# Substitutions in a nanobody directed at a bacterial DUF3368 protein

The target was a bacterial DUF3368 domain-containing protein, possibly a single domain of it. Its site was mainly helical, bordered by loops, and mixed acidic and amide side chains with hydrophobic patches.

Target sequence: MPNPQVIVNTSPLLYLHQVGYLELLQRLYSQILTPPAVIEELAIGKNQGIDVPNIQAIEWISITLVKSVSLIPAIIDLGQGEAEVLALGLENPDSLLIFDDQLARRIADLYRLKYSGTLGVLVKAKQQGYLSSVAPVIAKLRHQGMWLTDKVVNDVLRLAGE

Starting nanobody (VHH): QLQLVESGGGLVQAGGSLRLSCTASGFTYLMGWFRQGPGKEREFVASIYSISGIAYYADSVKGRFTISRDNAKNTLYLQMNSLKSEDTAVYYCAARVLPVGRGFTQTQYWGKGTRVTVSS

This is the structural model for those sequences.
């Protein structure tokens, strides 16, 4: 059976890059997809002086356009990156979507789409032996400005056995 | 408030060409064209990202229409070739800017529209 497609939004790419663990996506999933909206969002961040990954230079990341533009949801408060990731998920229903936005996750639940997030990548990487501990990485993520409640952090640490 | 000013509409025979323009008064991250034909709902035509230049097209216009932008002029273009009677519509320029506090509300701005009539 072919491996399911893994489709990644801006936030996981940005934060994993900033803490030095972007390659965990390759180790876990071999190849990932990302839509054009993510390219644009990273470019805006770069122009604002944010340390962003140069994903167009990364061979295991494929830039993938939504084929049926009508699938892209036009929902108030949904960012364009999340919208295009969801549309790709609808075109590839066995895929895994990786995004952190709560509205996007609620929409994925409505469509029965599978998803994870930045912290889920870290937990999975520890479970596969690619990462020895998630706690110090989570601390770096918070320092870099990722907004995480103490409840979410504690839940993730329990999942990781820490 | 972002202002969008369209131009370039007119009457053209089937098989002909037109080029629409839309000038924005400020920064946009996504611009596009929508159209509304007689008795129809407004429909997506094409969009383009400002920095990457990556574009999307409705299936009905792929291969015939080309969207582009000139960032120095804040101007969006739609080159329409091989026009058909079903392309007759009012064409609206649209643009999105990111709100303060990313992830809350995206504001979509609209031009007043420019009429395209394709005669057979």
């Amino acid at each position: 059976m072919p491996n399911p497609q893994v489709i990644v939004n801006t936030s996981p790419l940005l934060y994993l890059h900033q803490v030095g663990y972007l390659e965990l996506l390759q180790r876990l999933y071999s190849q990932i997809l990302t839509p054009p909206a993510v390219i644009e969002e990273l470019a805006i961040g770069k122009n604002q002086g944010i340390d962003v990954p140069n994903i167009q230079a990364i061979e295991w990341i494929s830039i993938t356009l939504v084929k049926s533009v009508s699938l892209i949801p036009a929902i108030i408060d949904l960012g364009q990156g999340e919208a295009e990731v969801l549309a790709l998920g609808l075109e590839n229903p066995d895929s895994l979507l990786i995004f952190d936005d709560q509205l996007a996750r609620r929409i994925a639940d409505l469509y029965r789409l599978k998803y994870s997030g930045t912290l889920g990548v870290l937990v999975k990487a520890k479970q596969q032996g690619y990462l020895s501990s998630v706690a110090p990485v989570i601390a770096k993520l918070r320092h870099q400005g990722m907004w995480l409640t103490d409840k979410v952090v504690n839940d993730v640490l329990r999942l990781a056995g820490e | 408030q972002l202002q969008l000013v369209e131009s370039g509409g007119g009457l053209v025979q089937a098989g002909g060409s037109l080029r629409l323009s839309c000038t924005a008064s400020g920064f946009t991250y996504l611009m596009g064209w929508f159209r509304q034909g007689p008795g129809k709902e407004r429909e997506f035509v094409a969009s383009i990202y400002s920095i990457s230049g990556i574009a999307y097209y409705a299936d009905s216009v792929k291969g015939r229409f080309t969207i582009s932008r000139d960032n120095a002029k804040n101007t969006l273009y739609l080159q329409m070739n091989s026009l058909k009677s079903e392309d007759t519509a009012v064409y609206y320029c649209a643009a999105r800017v990111l709100p303060v506090g990313r992830g809350f509300t995206q504001t979509q701005y609209w031009g007043k529209g420019t009429r395209v009539t394709v005669s057979s």

Residues were numbered sequentially along each chain, not by an antibody scheme, and every substitution was in the binder. All structures and binding effects came from computational prediction, not measurement.

## 1. p.Tyr49Lys

With p.Tyr49Lys, in CDR2, the design was predicted to bind far more weakly than the start. Tyr49 had rested against target Pro36, Ala37, Glu40 and Gln80 and hydrogen-bonded to target Glu84, whereas the variant could not be placed reliably. Despite the nearby acids, a flexible cation apparently could not replace the ring.

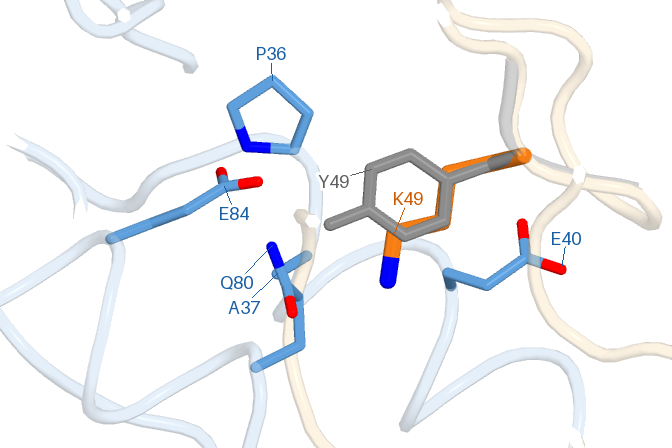
p.Tyr49Lys laid onto the earlier pose, with the old side chain gray, the new orange, and target Pro36, Ala37, Glu40, Gln80 and Glu84 blue. These views use one predicted model apiece and draw its polar contacts as dashes; the text counts only contacts that most of the models share.

## 2. p.Thr105Val

The CDR3 substitution p.Thr105Val left predicted binding essentially unchanged and was not kept. Threonine had no stable contact; valine grazed target Asp77, while binder Phe104 reached target Gly79. These additions seemed too marginal to matter.

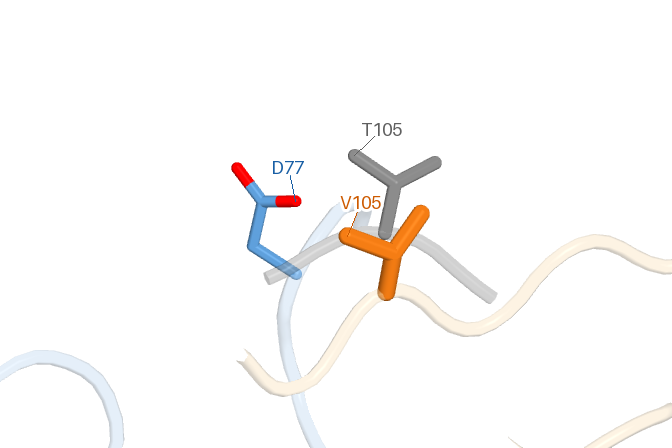
p.Thr105Val beside target Asp77.

## 3. p.Tyr49Val, p.Arg102Tyr and p.Thr105Lys

Combining p.Tyr49Val, p.Arg102Tyr and p.Thr105Lys was expected to reduce affinity greatly. No dependable complex emerged. Of the replaced residues, only Tyr49 had consistently touched the target, so losing its broad ring was the likeliest cause, although the effects could not be separated.

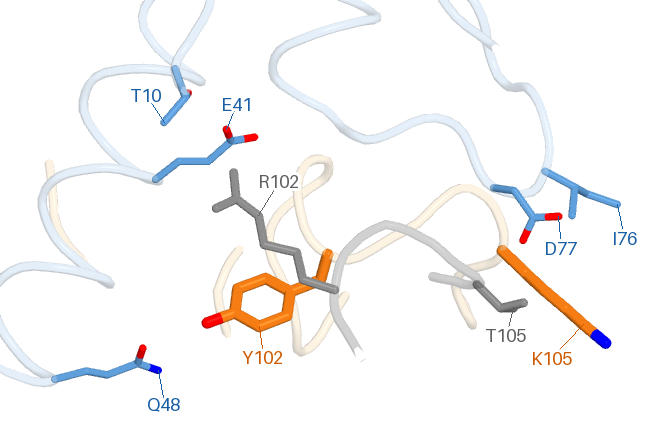
p.Arg102Tyr and p.Thr105Lys laid onto the earlier pose, with target Thr10, Glu41, Gln48, Ile76 and Asp77.

## 4. p.Tyr56Arg

The design carrying p.Tyr56Arg, at the end of CDR2, was expected to be a much weaker binder. Tyr56 had covered target Pro36, Leu65, Val66 and Val69, with hydrogen bonds to the target's Val66 backbone and Glu84. With arginine, the binding mode became uncertain, suggesting that a possible salt bridge was poor compensation on this largely hydrophobic patch.

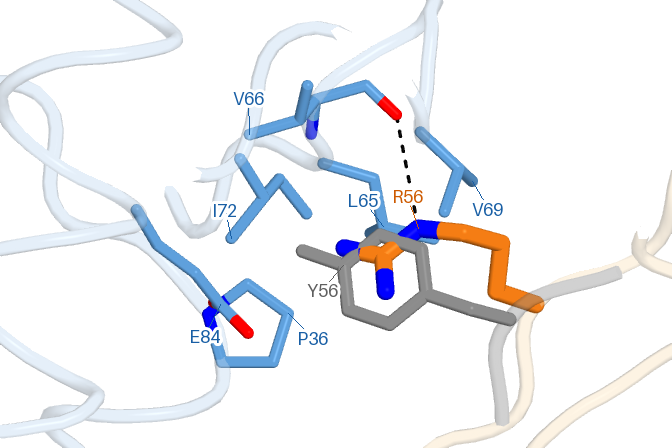
p.Tyr56Arg among target Pro36, Leu65, Val66, Val69 and Glu84.

## 5. p.Tyr56Leu

At the same position, p.Tyr56Leu was predicted to impair binding severely. Leucine is hydrophobic but lacks tyrosine's reach, flat face and hydroxyl, and it too yielded no reliable placement. Hydrophobicity alone thus appeared insufficient, and Tyr56 stayed.

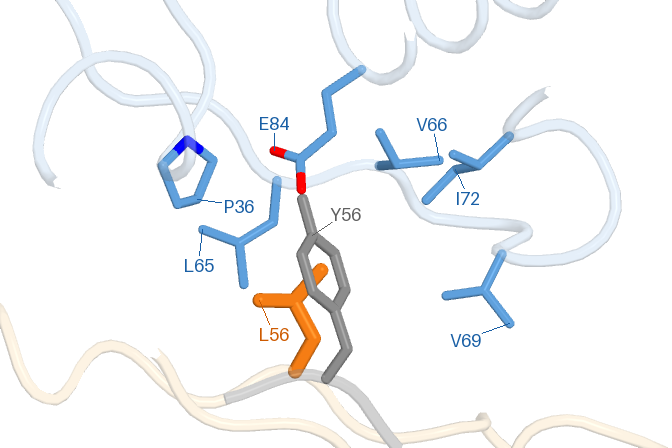
p.Tyr56Leu among target Pro36, Leu65, Val66, Val69 and Glu84.

## 6. p.Arg102Thr

After p.Arg102Thr in CDR3, the nanobody was predicted to bind about as well as before. Neither residue engaged the target steadily, consistent with a position outside the interface. Elsewhere, the side-chain hydrogen bond from binder Ser50 to target Glu40 disappeared without evident cost.

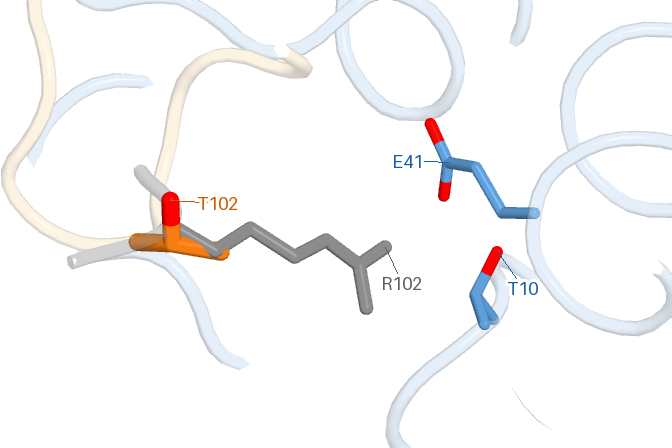
p.Arg102Thr with target Thr10 and Glu41.

## 7. p.Ser50His

No appreciable change in affinity was expected from p.Ser50His in CDR2. Histidine preserved the backbone hydrogen bond to target Glu40 but lost the side-chain one, and binder Ile54 left target Leu65. The Ser50 hydroxyl therefore seemed dispensable. The starting design remained the running best.

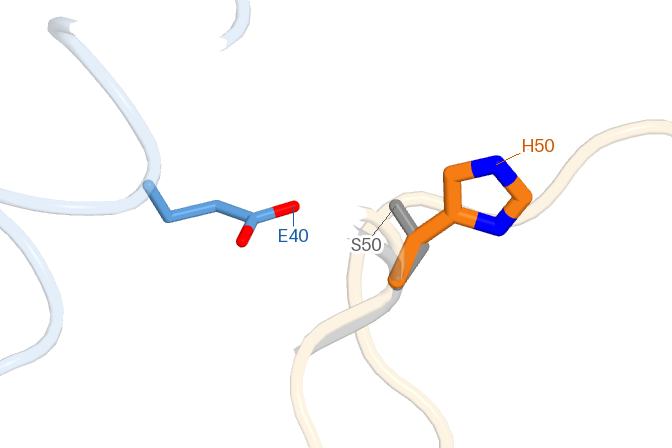
p.Ser50His beside target Glu40.

## 8. p.Tyr29Met, p.Gly101Ser and p.Thr105Ala

Together, p.Tyr29Met in CDR1 and p.Gly101Ser and p.Thr105Ala in CDR3 were predicted to improve binding, and all three entered the running best. Tyr29 had touched only target Ile44, whereas methionine also lay against target Glu40, Glu41 and Gln80. The CDR3 positions had lacked stable contacts; now Ser101 brushed target Ile50 and Ala105 met target Asp77.

Binder Phe27 and Gln106 also gained packing against target Ile44 and Gly79, respectively, while binder Ser50 lost its side-chain bond to target Glu40. Flexible methionine may have followed the helix surface better than a rigid ring, but no single substitution could be credited.

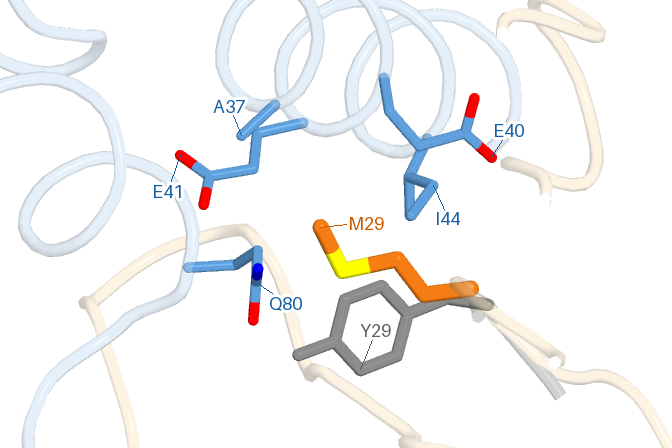
p.Tyr29Met with target Ala37, Glu40, Glu41, Ile44 and Gln80.

## 9. p.Ile51Met, p.Ser52Lys and p.Arg102Glu

A design with p.Ile51Met, p.Ser52Lys and p.Arg102Glu was predicted to bind far worse than the new running best. In CDR2, the backbones of Ile51 and Ser52 and the serine hydroxyl had all bonded to target Glu40, while Ile51 also contacted target Ala43 and Ile44. The variant had no convincing bound arrangement. Longer side chains may have disrupted this cradle around the carboxylate, although the charge reversal in CDR3 could also have contributed.

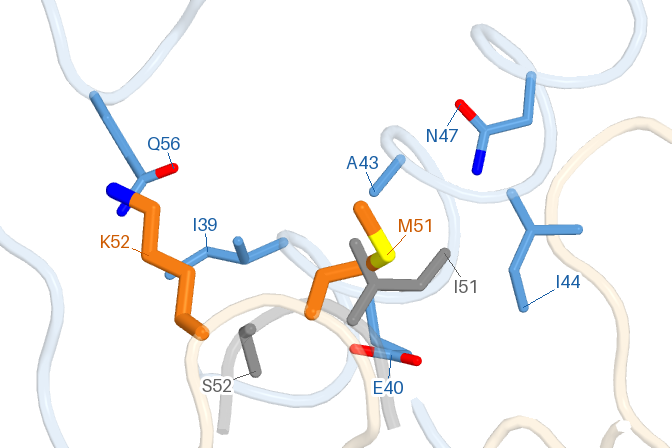
p.Ile51Met and p.Ser52Lys laid onto the earlier pose, with target residues including Glu40, Ala43 and Ile44.

## 10. p.Tyr49Phe

The p.Tyr49Phe design was predicted to bind more tightly and became the running best. Phenylalanine retained the packing against target Pro36, Ala37, Glu40 and Gln80 but gave up the hydrogen bonds tyrosine had by then made to target Gln80 and Glu84. Binder Phe104 additionally reached target Thr10. Read alongside the lysine and valine variants, this suggested that the ring mattered most, and that the hydroxyl's bonds did not repay the cost of removing it from water.

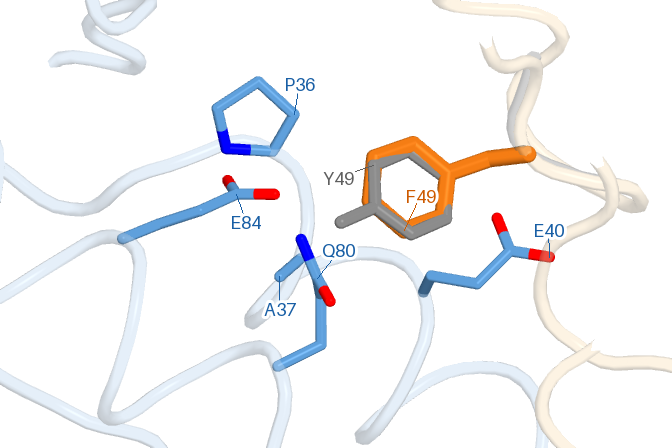
p.Tyr49Phe with target Pro36, Ala37, Glu40, Gln80 and Glu84.

## 11. p.Ser52Gly

On its own, p.Ser52Gly was expected to reduce affinity sharply. Serine had held target Glu40 through both backbone and side chain, and the glycine variant could not be positioned with confidence. Removing the hydroxyl, loosening the CDR2 turn, or both, probably undermined that grip.

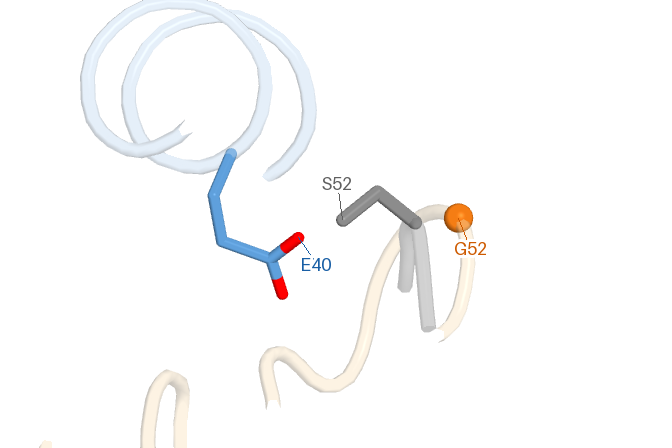
p.Ser52Gly laid onto the earlier pose beside target Glu40.

## 12. p.Met29Asn, p.Ser52Arg and p.Arg96His

A much weaker binder was expected from p.Met29Asn, p.Ser52Arg and p.Arg96His combined. Met29 had leaned on target Glu40, Ile44 and Gln80, Ser52 had bonded to target Glu40, and Arg96 had bonded to the target's Leu78 backbone and Gln80. With contacts in all three CDRs altered and no trustworthy complex to inspect, the loss could not be apportioned.

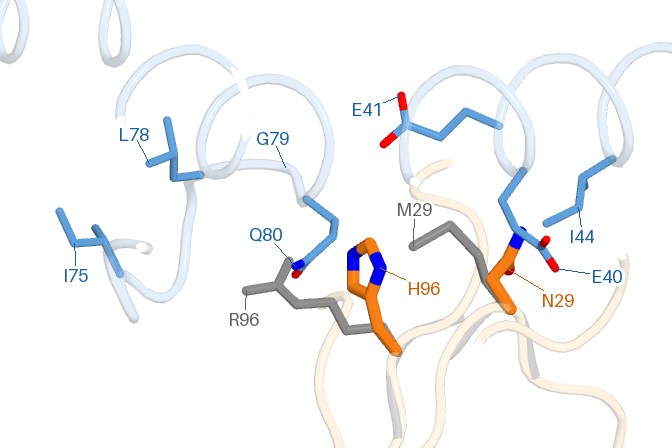
p.Arg96His and p.Met29Asn laid onto the earlier pose, with target residues including Glu40, Ile44, Leu78 and Gln80.

## 13. p.Arg96Trp

Near the base of CDR3, p.Arg96Trp was predicted to impair binding greatly. Tryptophan lost arginine's hydrogen bonds to target Leu78 and Gln80 and only skimmed the latter. Binder Met29 gained target Glu41, but binder Val100 lost its packing against target Ile44, Gly45 and Ile50. Arginine's long, hydrogen-donating side chain may therefore also have positioned the loop beyond it.

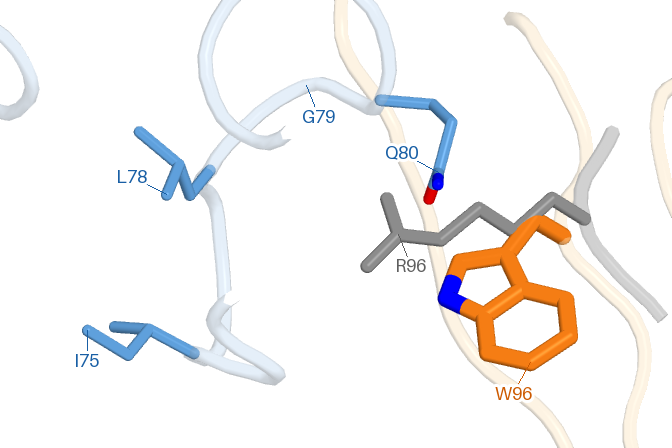
p.Arg96Trp with target Ile75, Leu78, Gly79 and Gln80.

## 14. p.Phe27Met

Predicted binding stayed about level with p.Phe27Met in CDR1, which was not adopted. Methionine did not maintain phenylalanine's contact with target Ile44, and binder Val100 withdrew from target Ile44 and Gly45. These contacts appeared secondary, perhaps because other binder residues still covered that isoleucine.

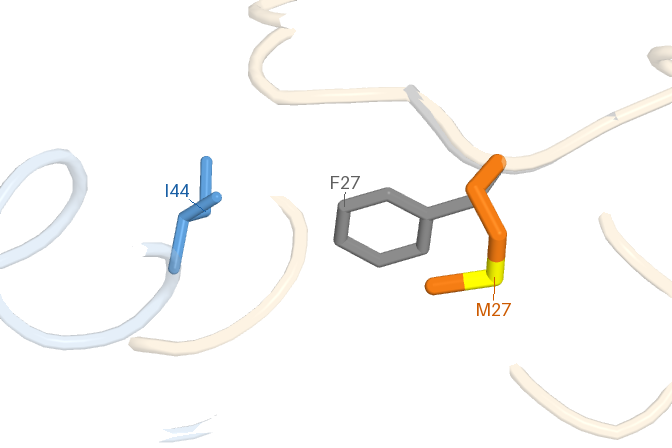
p.Phe27Met near target Ile44.

## 15. p.Pro99Asp

The CDR3 substitution p.Pro99Asp was expected to enhance affinity greatly and was carried forward. Proline had lightly touched target Gln48, while aspartate made no stable contact. Binder Phe104 exchanged target Thr10 for target Gly45, which binder Val100 released. These contacts did not explain so large a gain, though removing proline's backbone constraint may have let the loop settle differently.

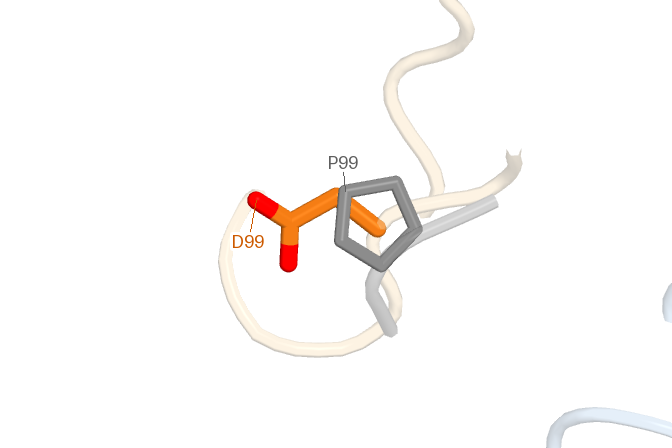
p.Pro99Asp, with no target residue close enough to be drawn.

## 16. p.Val100Ile

With p.Val100Ile, the design was predicted to bind much like the running best. Isoleucine kept valine's contacts with target Ile44, Gln48 and Ile50 and added target Gly45, which binder Phe104 lost. The extra carbon seemingly just redistributed packing, and valine was retained.

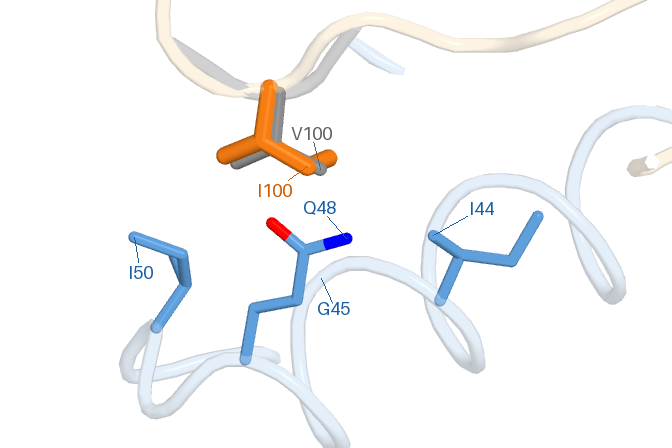
p.Val100Ile with target Ile44, Gly45, Gln48 and Ile50.

## The final design and the target's preferences

Design 15 was the best overall and was predicted to bind far more tightly than the start. It carried p.Tyr29Met, p.Tyr49Phe, p.Pro99Asp, p.Gly101Ser and p.Thr105Ala.

Final sequence: QLQLVESGGGLVQAGGSLRLSCTASGFTMLMGWFRQGPGKEREFVASIFSISGIAYYADSVKGRFTISRDNAKNTLYLQMNSLKSEDTAVYYCAARVLDVSRGFAQTQYWGKGTRVTVSS

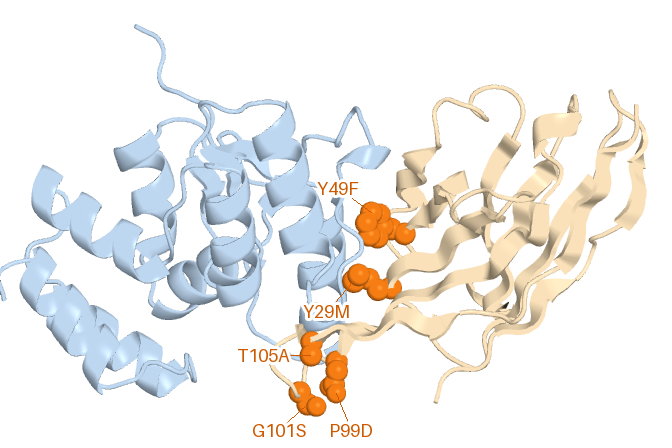
The final complex, with the target pale blue, the binder pale orange and side chains differing from the start as orange spheres.

The predictions favored two aromatic anchors in the binder: phenylalanine at 49, over target Pro36 and Ala37, and tyrosine at 56, bridging a hydrophobic patch and target Glu84. Between them, they favored a turn whose backbone and Ser52 hydroxyl held target Glu40. Arginine was preferred at binder position 96, bonding to target Leu78 and Gln80. Nonpolar binder residues, including Met29, Ile51, Leu98 and Val100, surrounded target Ile44 in the best model, and aspartate was preferred to proline at binder position 99, probably for indirect reasons.

Binder positions 27, 50, 100, 102 and 105 tolerated the single substitutions tried. The predictions disfavored removing either aromatic anchor or replacing Ser52 or Arg96, and despite the site's glutamates, every design that put a positive charge at binder position 49, 52 or 56 was expected to bind far more weakly.